A glutamine on a helix of the target, an HAD-IB family hydrolase from a Gammaproteobacteria bacterium, offers a polar foothold beside a run of hydrophobic side chains. The binder is a nanobody of 123 residues. All structures and binding outcomes here are computed, not measured.

Target sequence: MTVNKKLAIFDLDHTILKCNSDHSWLDYLINKGFIKREEYFEQNAEFQKKFREGNVNYKDYYEFTIQYLKDNSDHYISDIRSDFMKEIIEPSINIYALRLIHKHYEKDEELLLASGTTSIIAGPIAKRLEFKNVVCTTCEKENNIYTGRIEDPPSLGEGKLKNVQAWMKNNGFSDFNGTTFYSDSILDMPLLQKVEKPVAVNPDNDLFRVSKDLGWEIIDLPI

Starting nanobody: QVQLQESGGGLVQPGGSLRLSCAASGDFSGIFQVGWYRQAPGHQRELVAVKVSEDSESYTESVKGRFTISRDNARKMVYLQMNSLKPEDTAVYYCNALELFGILFGSESYDYWGQGTQVTVSS

Predicted starting complex, target first:
């Protein structure tokens, strides 16, 4: 089914939030004793070496970060997630990004949150931000129990583009006409290159350089 | 650990075509983005084309419809097909590869550059 609405797509981390939400979530779990600090840091250091060497499988890293959920239901983390939302996410919301989202809402545009953030926290964050539609990195479940795996592909880079395109097909958006995408990161180039109106928000140095040269809009939101 | 070498530049008449090639050596598997930049005398280096994936590329406005960037990962090659060349396209053309690190904890990046190849479009 084809809709006659414009689509405003927003990255989450460092675009709407002043933080990286998955990183903040892992830090929160470690600081609260939910994940053992020593075990996490040893394995994470190995992945950081692989990242610096260019030998990383992002799916493997995501699955490492959610291993504590394997064979558990969502109730296992409900209370600590509620505390995380109040203590970490709420203060991290950039009010100027909320005003930007509201402008698109007032124009009766469809809103989509598109983030690499795992589904564990992406849903509650989207609800708090009043996004009805979310594309994220989905943590796999079987019979409402987490398997410890993610659904392929993670919503990063080209994977984010593929997952957004799939959502668009299922929601009546046949092409990128009338689309706007807000992001801070060069990693989002695959989706930025497809939308009608790419917008760099507080961009990293690489995205700033490319945006300036390509004539893309650049906005600086107060932090 | 990536080295880039351009070839295919030269002198051409207006309306002509050239195909630039960029051969990469070393570990190309970590390269996120490839691109072509150019620098005319008295001007700053400017982006011409950038490509991330098979279906993802962008061009500066002055070359849209005339230039095509492509990438062959198996051969470790980056190409720029330049058609309908104009005197304003005269510049040294540089191949670029961007490597990204630490994406999940904040991005770090490193640019690799070739030494450049001269393209001259006679007036």

Numbering runs sequentially along each chain, not by an antibody scheme, and that glutamine is target Q193. Each mutant is built on and compared with the reference, the best design so far.

## Position 58 in CDR2

Problem: Would ordering S58R give a better binder than the starting design?

Solution: No, it gives a far worse predicted binder, and S58 stays. The serine hydrogen-bonds to target Q193 and rests against Q193 and L214. Arginine bonds to the target backbone at Q193 and V195 and extends the packing to W216. These contacts do not explain the loss, though a long, charged side chain may be costly to fit here.

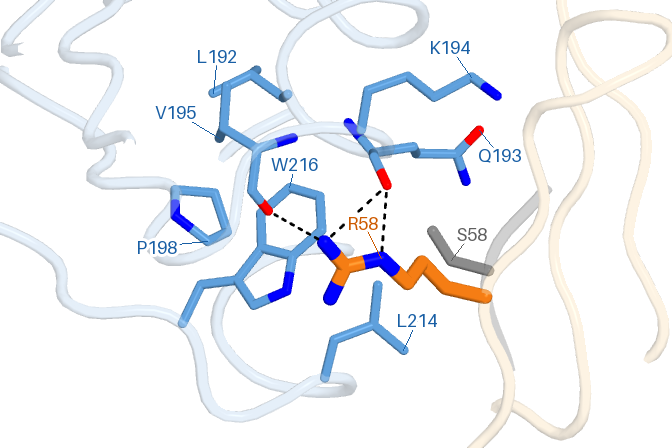
S58R beside target Q193, V195, L214 and W216, with the old side chain gray, the new one orange and target residues blue. The close-ups each come from a single predicted structure, whose polar contacts are dashed; some don't hold up in repeat predictions, and the text doesn't count them.

## Position 107 in CDR3

Problem: Would S107L count as an affinity-maturing substitution?

Solution: Yes, it is predicted to mature affinity, and this mutant becomes the reference. Serine has no lasting contact with the target, whereas leucine grazes target S185, I186, L187 and D204. The contact is light, but extra nonpolar surface beside this partly hydrophobic loop plausibly helps.

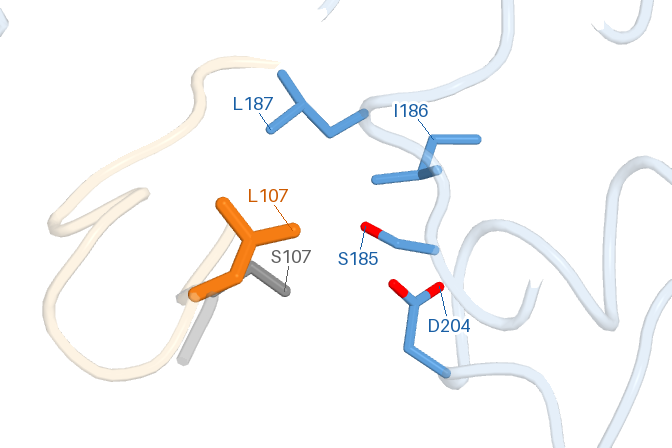
S107L with target S185, I186, L187 and D204.

## Position 54 in CDR2

Problem: Assume E54P is introduced. Is binding predicted to drop?

Solution: No, it is predicted to stay level, so the reference stands. Glutamate and proline both only brush target E158. Removing the charge and stiffening the backbone seem to matter little at so loose a contact.

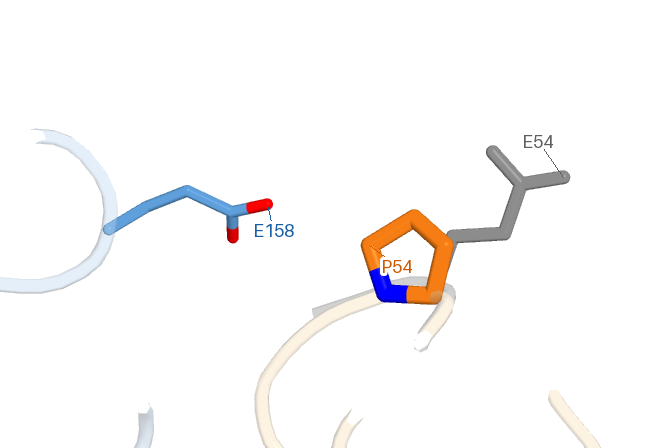
E54P with target E158.

## Position 109 in CDR3

Problem: Is S109V a gain or a loss for binding?

Solution: Seemingly a loss, by prediction, and it is not kept. Serine hydrogen-bonds to target D206, while valine can only lean against it. Binder L98 also loses contact with D206, and binder L100 with target I186. A branched hydrocarbon is probably a poor replacement for a hydroxyl beside a carboxylate.

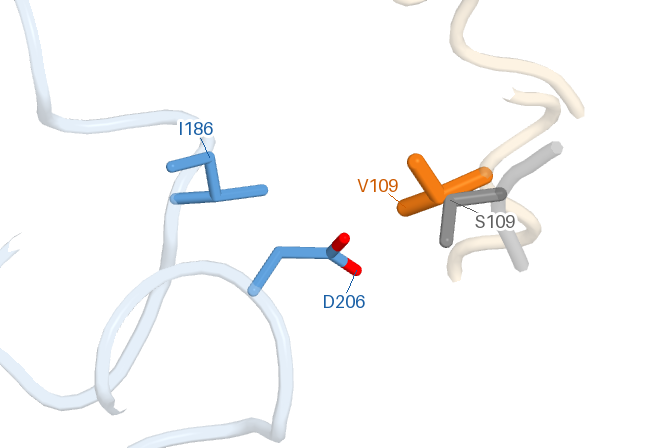
S109V with target I186 and D206.

## Arginine at position 109

Problem: Would ordering S109R give a better binder than the reference?

Solution: No, the predicted binder is worse, and S109 stays. Arginine replaces serine's hydrogen bond with packing and a salt bridge to target D206, but binder I103 comes away from target L187. Since valine also costs contacts elsewhere in CDR3, the loop may need a small residue here to sit properly.

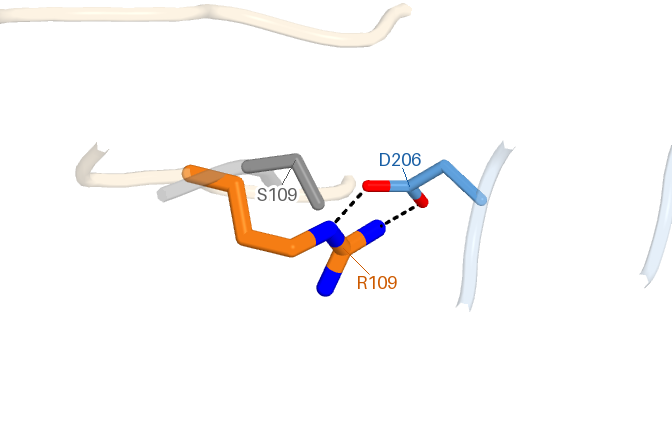
S109R with target D206.

## Position 52 in CDR2

Problem: Would V52S be considered affinity-maturing?

Solution: Yes, computed affinity improves, and V52S joins S107L in the reference. Serine keeps valine's packing against target M189 and P190 and adds backbone and side-chain hydrogen bonds to Q193. Binder F32, S53 and S56 gain contact with target P190, although binder D55 and S56 lose hydrogen bonds to target K194 and Q193, respectively. A smaller, polar side chain may let the loops settle closer while pairing with the glutamine's amide.

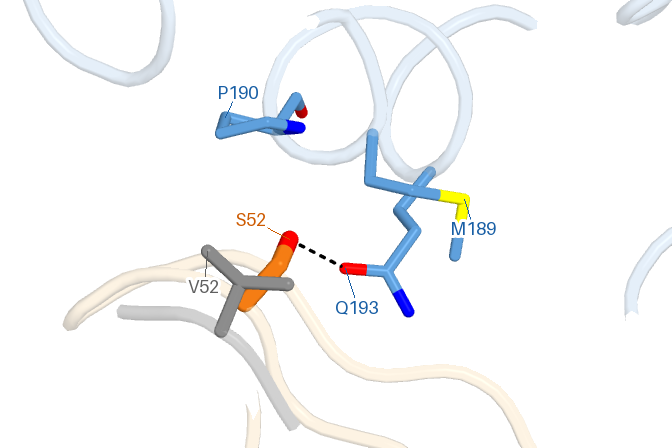
V52S with target M189, P190 and Q193.

## Position 99 in CDR3

Problem: Suppose E99R is introduced. Is binding expected to fall?

Solution: No, it is expected to hold steady, and the reference is unchanged. Glutamate has no stable partner on the target, and arginine merely skims target G54. The charge reversal probably lies too far out to matter.

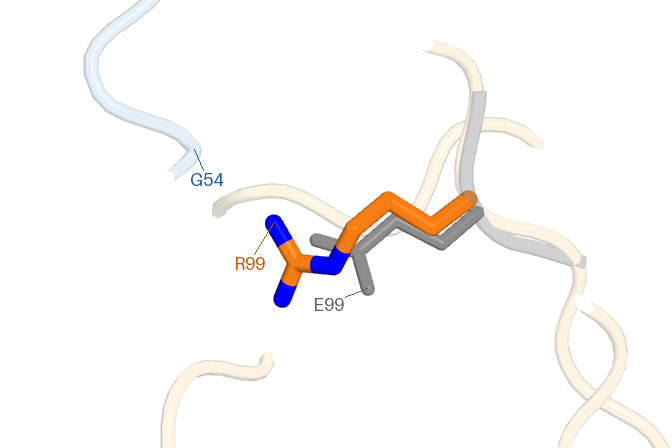
E99R with target G54.

## Serine at position 54

Problem: Does E54S look like a gain or a loss for binding?

Solution: Seemingly neither: the prediction is a wash, and E54 stays. In the current reference this glutamate lies near the similarly charged target E158. Serine hydrogen-bonds to E158 instead, binder V50 meets target M189, and binder D55 regains its backbone bond to target K194. The contacts do not explain why this brings no benefit.

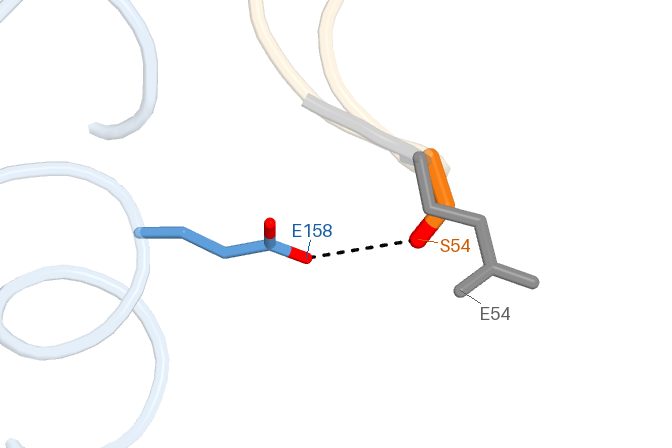
E54S with target E158.

## Position 50 in CDR2

Problem: Would choosing V50L give a better binder?

Solution: No, the modelled binder is equivalent, so V50 remains. Both residues form a backbone hydrogen bond to target Q193, and leucine also reaches target V210. Meanwhile, binder L104 gains a backbone bond to target H23 but leaves Y62, and binder L98 leaves target D206. The gains and losses may cancel.

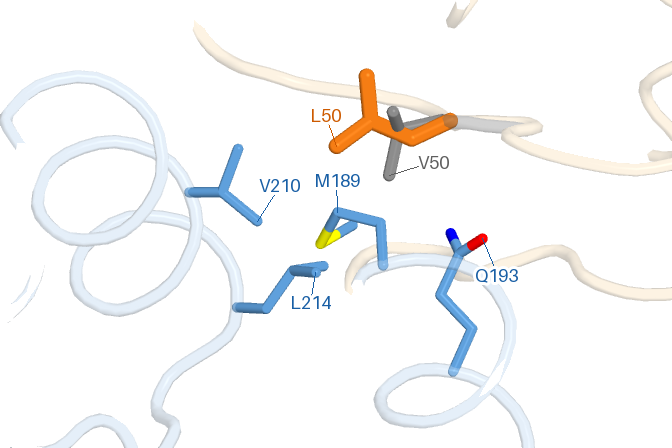
V50L with target M189, Q193, V210 and L214.

## Position 111 in CDR3

Problem: Does D111Q qualify as affinity-maturing?

Solution: No, predicted affinity stays flat, and the reference holds. Aspartate forms a salt bridge with target R209 but sits near the negative D206. Glutamine trades both attraction and repulsion for a hydrogen bond to D206, plausibly an even exchange. Binder V50 and F101 pick up target M189 and F51, respectively, while binder L98 loses D206.

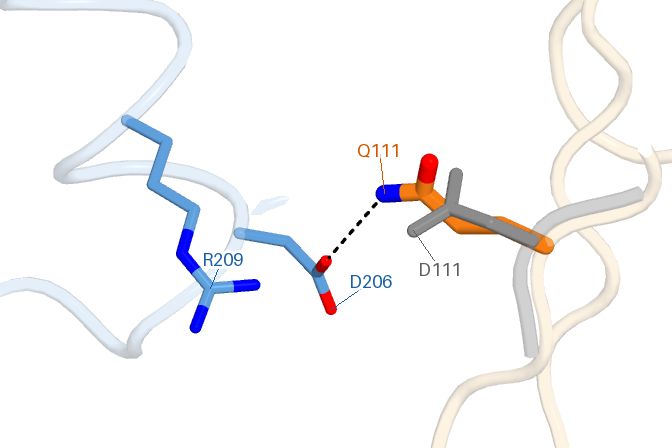
D111Q with target D206 and R209.

## Position 101 in CDR3

Problem: With F101S in place, is binding predicted to drop?

Solution: No, it is predicted to stay about the same, and F101 is retained. The aromatic ring lies against target R52, whereas serine scarcely reaches target F51 and R52. Binder F105 gains contact with target L26. Either the ring contributes little or that new contact compensates.

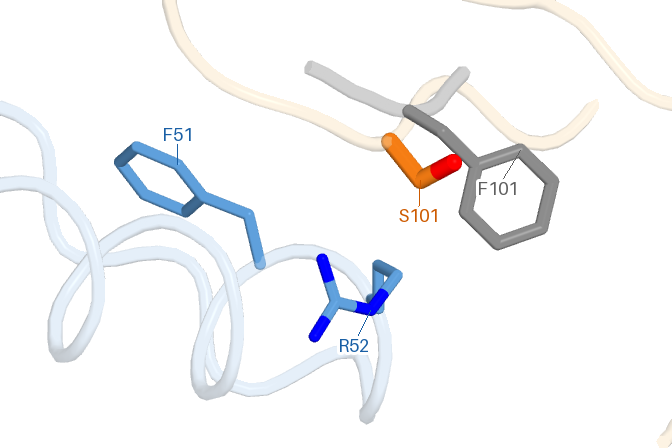
F101S with target F51 and R52.

## Tyrosine at position 111

Problem: Would D111Y be a gain or a loss for binding?

Solution: Apparently neither, as modelled, so it is not adopted. Tyrosine gives up the salt bridge to target R209, but hydrogen-bonds to and packs against D206 without a charge conflict. Binder D55 and S56 gain contacts with target K194, and binder L98 loses D206. Again the exchange appears balanced.

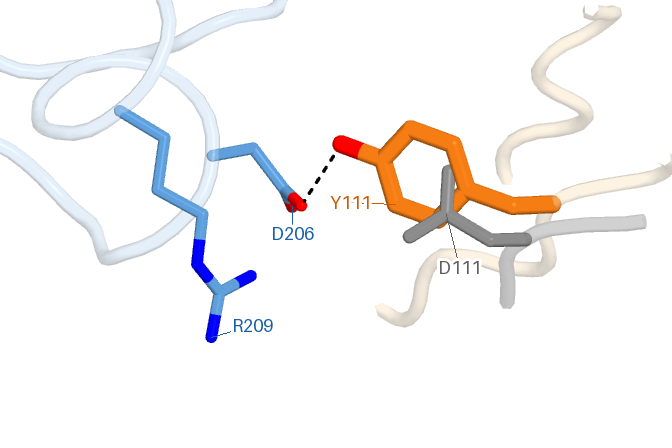
D111Y with target D206 and R209.

## Position 32 in CDR1

Problem: Would ordering F32L give a better binder than the reference?

Solution: No, it gives a worse predicted binder, and F32 stays. Phenylalanine spans target I186, L187, M189 and P190, while leucine keeps no consistent hold on the target. A new salt bridge between binder E108 and target R52 does not make up the difference. This hydrophobic patch seems to need the ring's reach and breadth.

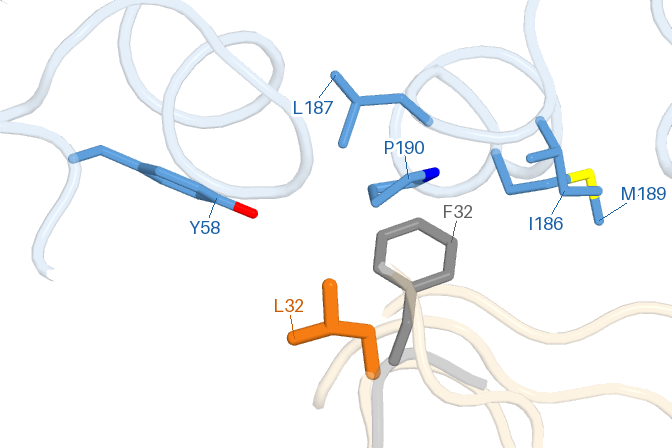
F32L with target I186, L187, M189 and P190.

## Asparagine at position 111

Problem: Is D111N an affinity-maturing substitution?

Solution: No, computed affinity is flat, and D111 stays. Asparagine hydrogen-bonds to target D206, removing both the repulsion there and the salt bridge to R209. Target M189 gains contact with binder V50 and loses binder F32, and binder L98 parts from D206. As with glutamine and tyrosine, the effects seem to offset each other.

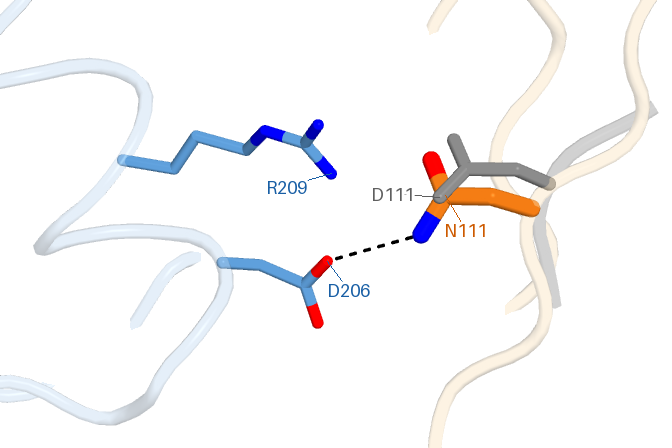
D111N with target D206 and R209.

## What this target wants

The best design carries V52S+S107L and is predicted to bind far better than the start, with a confidently modelled interface.

Final nanobody: QVQLQESGGGLVQPGGSLRLSCAASGDFSGIFQVGWYRQAPGHQRELVAVKSSEDSESYTESVKGRFTISRDNARKMVYLQMNSLKPEDTAVYYCNALELFGILFGLESYDYWGQGTQVTVSS

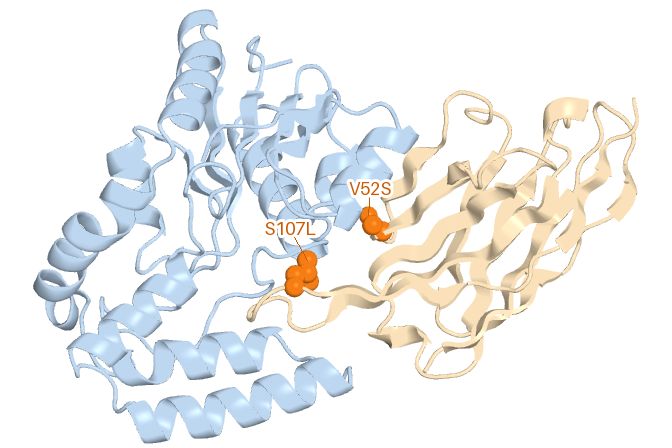
The whole final complex, with the target pale blue, the binder pale orange and the V52S+S107L side chains as orange spheres.

The predictions favor hydrophobic cover over target I186, L187, M189 and P190. Binder F32 spreads its ring across this patch, with L100 and I103 alongside and L107 making light contact. Binder L104 and F105 meet an aromatic region around target Y61, and framework L47 meets target D213 and L214, though no mutant tests these positions.

Facing the target's polar residues, the predictions favor small hydrogen-bonding side chains: serine at binder positions 52 and 58 for target Q193, and at 109 for target D206. Binder positions 50, 54, 99, 101 and 111 tolerate the substitutions tried without improving. The predictions argue against leucine at 32, valine or arginine at 109 and, most strongly, arginine at 58, even where the new side chain adds a salt bridge or wider contact.